# Substitutions in a nanobody directed at a Microbacterium DUF1653 protein

The surface this nanobody covers on the DUF1653 domain-containing protein of Microbacterium is made of beta strands and neighbouring loops, where nonpolar side chains lie among acidic and polar ones.

Target sequence: MSDPRFELRKATDSEWLVLDHKYTADDSRQTVACVYQVDAVEVDVVWMRDLPLANCYMSADDVLADVRRFYATPDRTTSPIAIPHRPPFATA

Starting nanobody (VHH): QVQLVESGGGLVQAGGSLRLSCAASGFTSSFPVIAWFRRAPGKEREFVAYIFPPFGLIEYTDSVKGRFTISRDHAKNTVSLQMNSLRPEDTAVYYCAKIRNVASLTADYWGQGTRVTVSA

The predicted pose of the binder on its target:
């Protein structure tokens, strides 16, 4: 099932916006990222949020998928983690 | 090679105007997101303005609002900063930078800078 919260909107032949419909169009927080076509197999991303995600992808659809995946992950619990990490919070 | 080259700096009396240009080359995207920063003597580099096309987002630091105008020329791949009503406090080396993250103002590439001196 697609996550209706996020939308990839084409702005020009080579440029897209990733939009978060949690916010309305008059709220600057609606724009998550701007995506620019570099060549046939690469897009570059300028983020409007400080997300721990990549700065280049193979397609604009991959950017949207990565944003959806990131926000689909629940907040970490207090359970121990084997790798170094910031302490998780107990709440979502 | 990726390059950002600033030009247009100089000496001007208070109340005068200058127009800075930032020429971008070597980028694979057709128009990178560009910001202006400045460093006054003895101070840290500070944000001045950015332009975020094609989405029409333009932001200025408060001290320059109404006096400075950032614009782009897509055909020439340049970003300009028109500086009007200049004050001695605007004296600084002005840098253009390619922005990777607008929320944190994180830049990938920096120009060499162009000096602006505003005399009383």

Residues are numbered sequentially along each chain, not by an antibody scheme. All structures and binding effects described here are computed, and none is measured experimentally.

In the starting model, CDR1 lies against target Y36 and V38, while F52 and F55 of CDR2 cover a patch that includes target L17, C34 and M48. In CDR3, K98 forms a salt bridge with target D44, and the backbones of R100 and V102 hydrogen-bond to that of target W47. Each design is made from and compared with the baseline, the best design so far.

1. P54->K in CDR2 gives a better predicted binder. The proline only grazes target E15, whereas the lysine forms a salt bridge with it and rests on target Y36. The pose shifts, adding contacts in CDR1 and CDR3, so the gain may reflect the charge pair or the release of proline's backbone constraint. This design becomes the baseline.

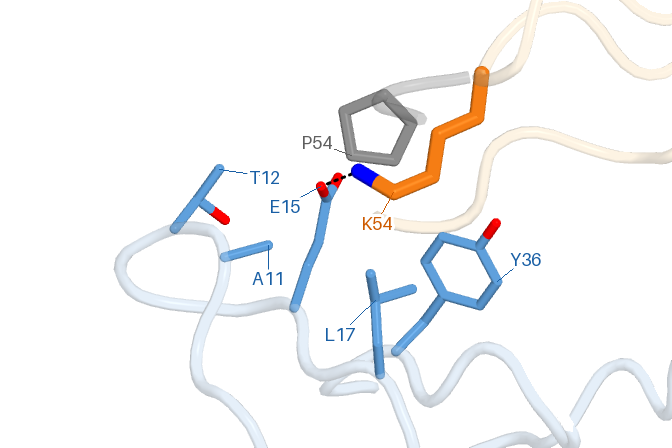
P54->K, with the old side chain in gray, the new in orange, and target residues including E15 and Y36 in blue. These views use one predicted model apiece and draw its polar contacts as dashes; the discussion ignores those that don't recur across predictions.

2. F55->L in CDR2 is predicted to boost binding. The phenylalanine lies on target L17 and C34; the leucine keeps C34 and reaches target T31 and M48. A compact, branched side chain probably fits this largely nonpolar patch better than a ring. The substitution is kept, although binder S29 loses a hydrogen bond to the backbone of target Q37.

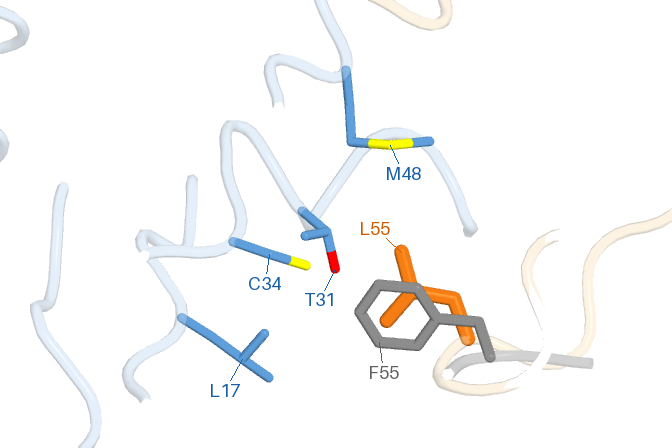
F55->L among target L17, T31, C34 and M48.

3. R100->H in CDR3 leaves predicted binding about the same. Histidine gives up arginine's hydrogen bond to target N55 but still lies against it and preserves the backbone pairing with target W47, which may matter more than the side chain. The baseline retains arginine.

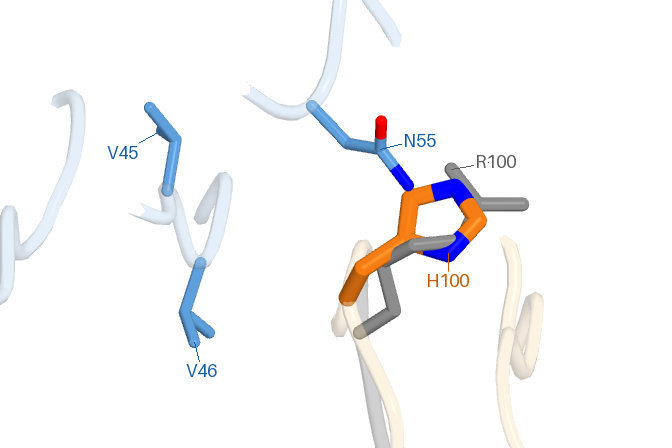
R100->H near target V45, V46 and N55.

4. S30->K in CDR1 with L55->M gives a much poorer predicted binder. The serine hydrogen-bonds to target E15 and the leucine sits on target T31, C34 and M48, but neither replacement holds a stable contact. The pose moves, and binder K54 loses its salt bridge. Either substitution could be responsible, and both are discarded.

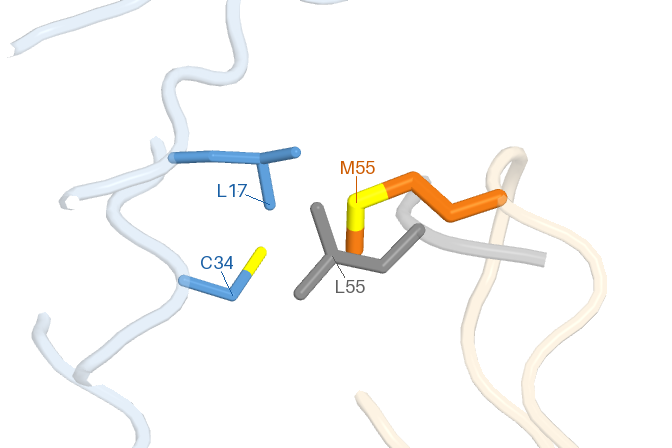
L55->M near target L17 and C34, with the old binder superposed on the new pose.

5. F52->A with L57->S, both in CDR2, is predicted to diminish binding sharply. In the baseline, F52 covers target C34, V46 and M48, while L57 brushes target S28 and M48. The variant cannot be placed reliably, perhaps because too much nonpolar surface is removed at once. The baseline stands.

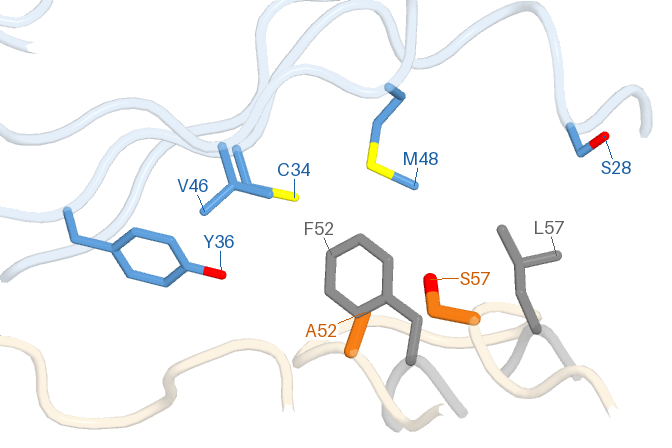
F52->A and L57->S with target S28, C34, V46 and M48.

6. F31->Y in CDR1 with A103->R in CDR3 makes a far poorer predicted binder. Binder F31 has no lasting target contact, whereas A103 sits against target R49 and D50. No dependable pose emerges. An arginine might crowd that target loop or repel R49, but the tyrosine's effect cannot be separated, and neither is kept.

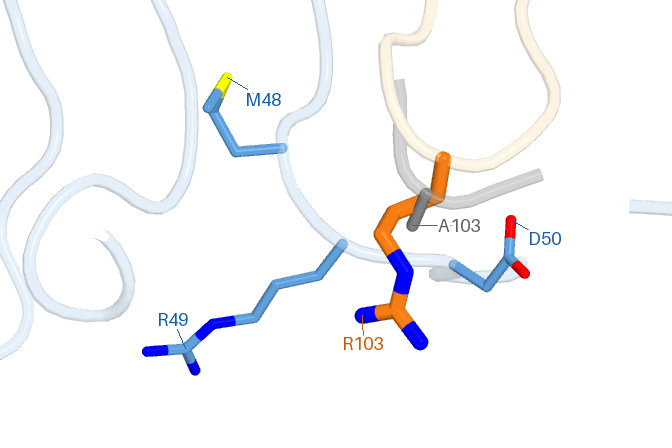
A103->R beside target M48, R49 and D50.

7. P32->A in CDR1 with F52->N has little effect on predicted binding. The asparagine only skims target C34, giving up the ring's contacts with target V46 and M48, while the alanine comes lightly against target Y36 and V46. In the shifted pose, new hydrogen bonds from CDR1 to target E15 may compensate. The ring is thus dispensable in this pairing, though the baseline is unchanged.

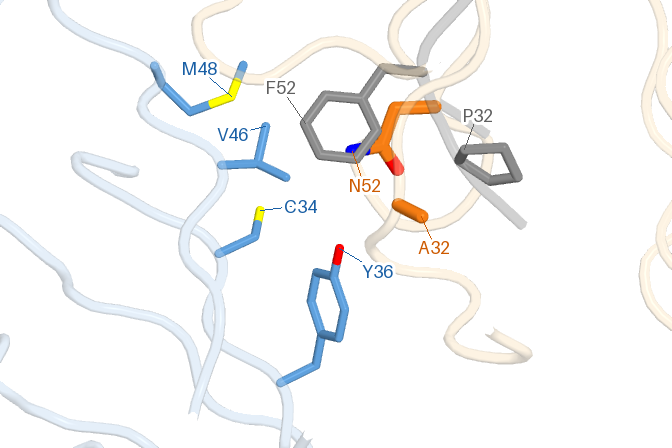
F52->N and P32->A with target C34, Y36, V46 and M48.

8. V33->N in CDR1 with V102->P in CDR3 is predicted to diminish binding greatly. In the baseline, V33 grazes target V46, and V102 pairs with the backbone of target W47 while touching M48. The variant has no reliable pose. Proline lacks an amide hydrogen and could break that pairing, although the polar asparagine may also contribute. Both are dropped.

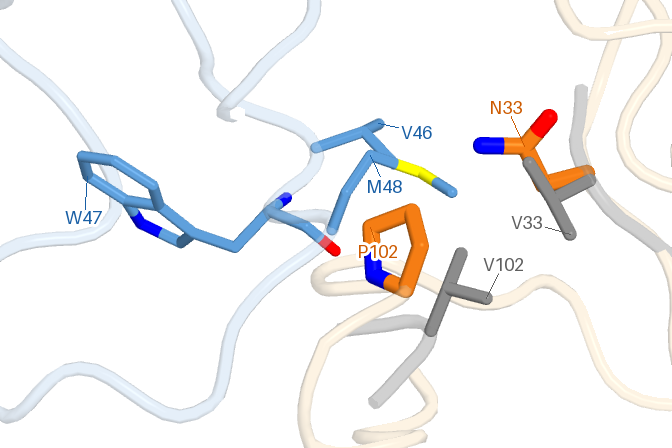
V102->P and V33->N near target V46, W47 and M48, with the variant superposed on the earlier pose.

9. L55->N alone yields a much poorer predicted binder. Leucine's contacts with target T31, C34 and M48 give way to a complex that cannot be modelled with confidence. Asparagine is similar in size but polar, which suggests that this position needs hydrophobic character. Leucine stays.

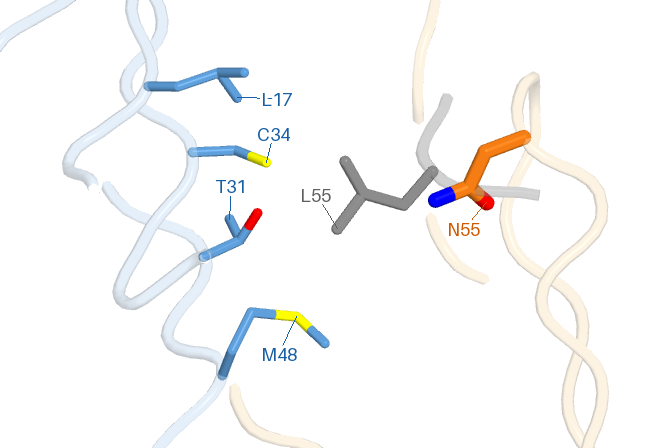
L55->N among target L17, T31, C34 and M48, with the variant superposed on the earlier pose.

10. K54->P, a return to the starting residue, is predicted to diminish binding. The lysine's salt bridge with target E15 and contact with target C34 disappear, and proline offers nothing stable in exchange. This agrees with design 1, again without distinguishing charge from backbone effects. The baseline keeps lysine.

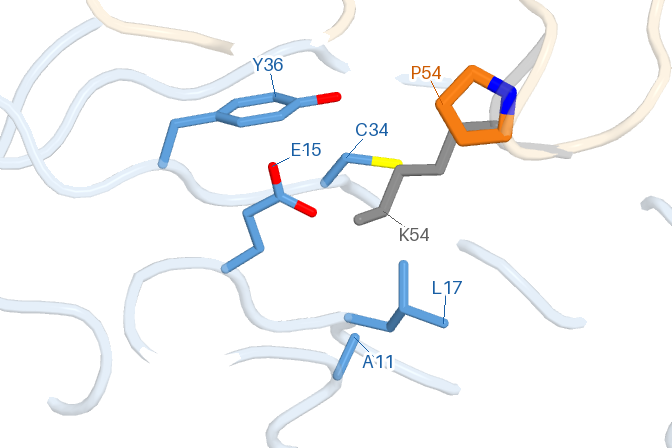
K54->P near target E15, C34 and Y36.

11. F31->L with R100->H produces a better predicted binder. Neither residue at binder position 31 holds a target contact, and histidine again keeps the pairing with target W47 while losing the hydrogen bond to target N55. Since R100->H alone is neutral, the gain seems to need the leucine, but the contacts do not explain it. Both enter the baseline.

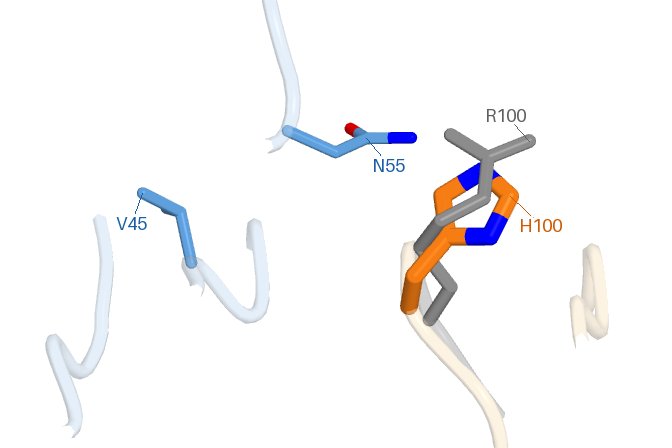
R100->H beside target V45 and N55.

12. L55->H with A103->N is predicted to diminish binding markedly. Histidine touches target L17 in place of T31, C34 and M48. Asparagine gains a hydrogen bond to target D50 but loses alanine's contact with target R49, and the salt bridge of binder K54 is lost. New polar contacts apparently fail to offset the disturbance of CDR2, and the design is set aside.

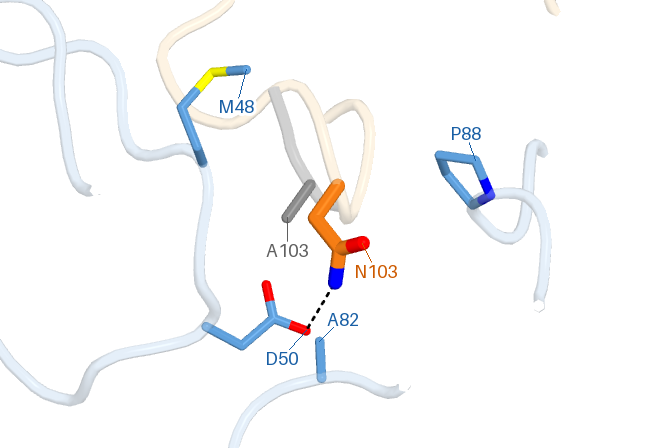
A103->N near target M48 and D50, with the old binder superposed on the new pose.

13. I58->T in CDR2 with S104->T in CDR3 results in a far poorer predicted binder. Position 58 has no persistent target contact before or after, and T104 sits more fully on target D50 than serine does. The cost may be indirect, since binder T28, K54 and L55 lose interactions with target Q37, E15 and M48, respectively. Neither substitution is retained.

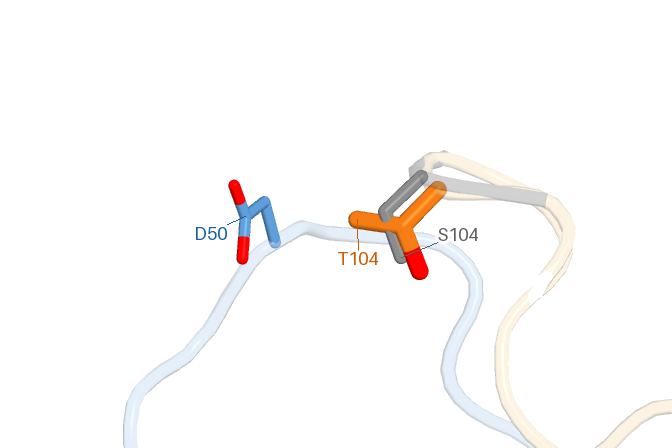
S104->T beside target D50.

14. K54->A with I99->L in CDR3 is predicted to boost binding. Alanine forfeits the salt bridge and only brushes target E15, C34 and Y36, while position 99 grazes target V46 as before. The contacts do not account for the gain, and neither substitution can be credited alone. The salt bridge is evidently not essential, so lysine's earlier advantage may have come partly from replacing proline. Both are carried forward.

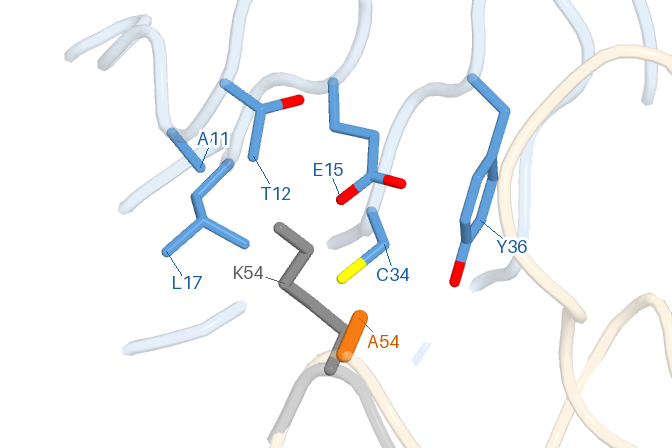
K54->A near target E15, C34 and Y36.

15. L55->F with V102->P gives a much poorer predicted binder. Baseline L55 rests on target L17, T31 and M48, and V102 pairs with target W47, but the variant finds no credible placement. Phenylalanine is already disfavored in design 2, and proline may again interrupt the backbone pairing. The baseline holds.

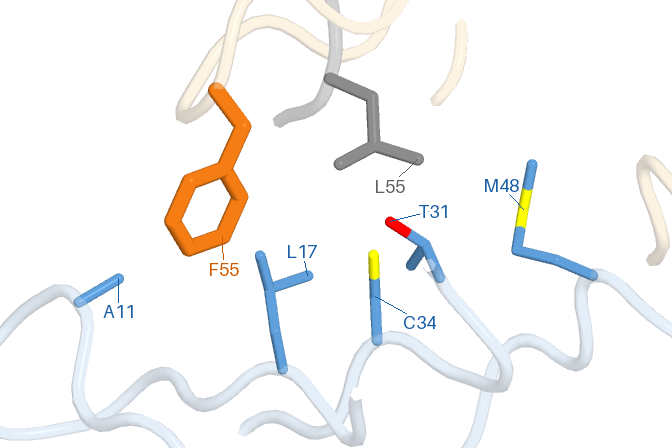
L55->F among target A11, L17, T31, C34 and M48.

16. A54->N with V102->L is predicted to diminish binding strongly. Asparagine adds a hydrogen bond to target E15, and leucine keeps valine's contacts while also reaching target V46. However, binder F52 leaves V46 and meets target Y36, and binder L55 loses target T31. The larger leucine may displace F52, though the asparagine could also unsettle CDR2. Both are rejected.

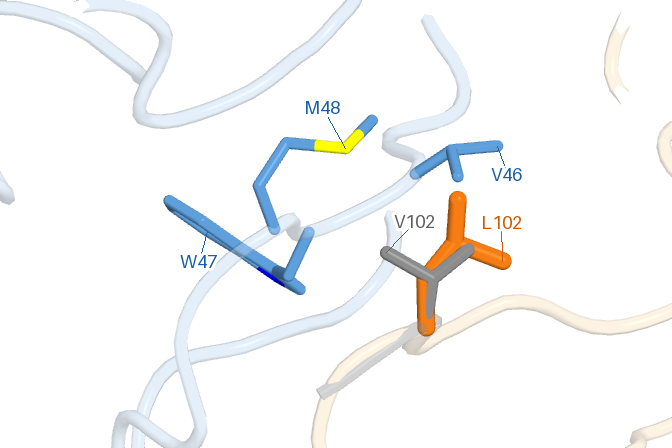
V102->L against target V46, W47 and M48.

17. L55->F with H100->R, restoring both starting residues, makes a far poorer predicted binder. The ring lies on target A11, L17 and C34, abandoning T31 and M48. Arginine keeps the backbone pairing but lacks the hydrogen bond that histidine makes to target N55 in this baseline. Designs 2 and 3 point to phenylalanine as the likelier cause, and neither is adopted.

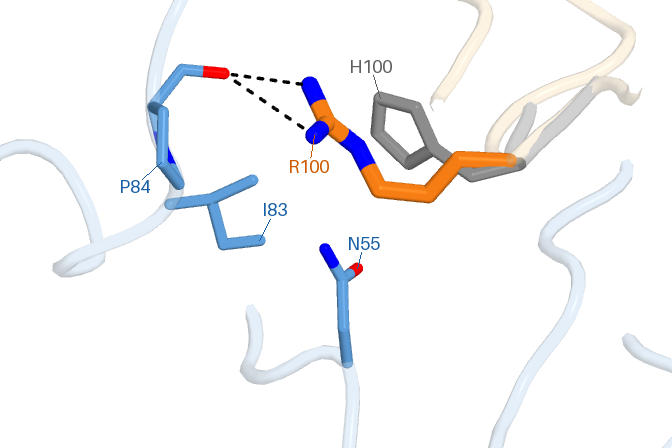
H100->R near target N55, I83 and P84, with the old binder superposed on the new pose.

18. H100->V leaves predicted binding essentially unchanged. Valine cannot form histidine's hydrogen bond to target N55, yet it still touches that residue and pairs with target W47. This supports the inference that position 100 works mainly through its backbone. Histidine remains.

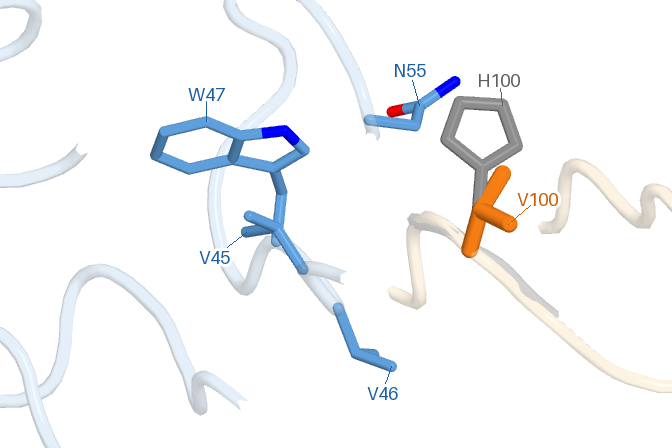
H100->V with target V45, V46, W47 and N55.

Design 14 is the best overall, a far better predicted binder than the starting nanobody, with a confidently modelled interface. Its net substitutions are F31->L, P54->A, F55->L, I99->L and R100->H.

Final sequence: QVQLVESGGGLVQAGGSLRLSCAASGFTSSLPVIAWFRRAPGKEREFVAYIFPALGLIEYTDSVKGRFTISRDHAKNTVSLQMNSLRPEDTAVYYCAKLHNVASLTADYWGQGTRVTVSA

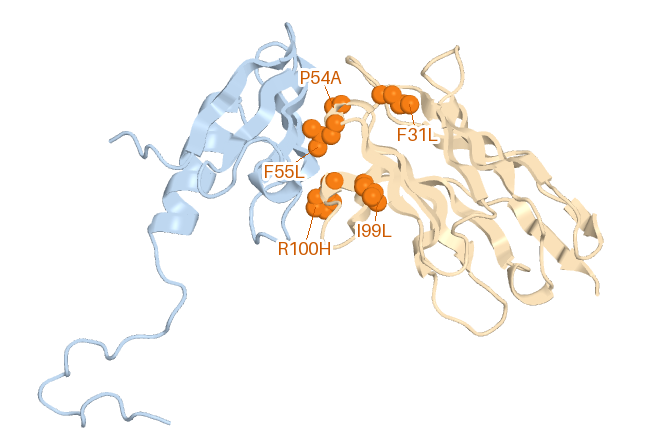
The final complex, with the target in pale blue, the binder in pale orange and the side chains that differ from the start as orange spheres.

Against this target, the predictions favor a CDR3 whose backbone pairs with target W47 through positions 100 and 102, beside a CDR2 that covers the nonpolar patch around target M48. Binder position 55 shows the clearest preference, for leucine over phenylalanine or asparagine; methionine and histidine appear only in poorer double substitutions. Position 100 accepts arginine, histidine or valine. Position 102 is best left as valine, although the evidence against proline and leucine comes from paired changes. Position 54 accommodates lysine, or alanine alongside L99, while proline there is disfavored.

The favored model also keeps binder K98 against target D44, binder T28 and S30 hydrogen-bonded to target V38 and E15, and the small binder residues A103 and S104 beside target D50. Binder F52 covers target C34, V46 and M48, though asparagine is tolerated together with A32. The predictions argue against shrinking F52 and L57 together, and against adding peripheral hydrogen bonds or bulk when the packing of L55 suffers as a result.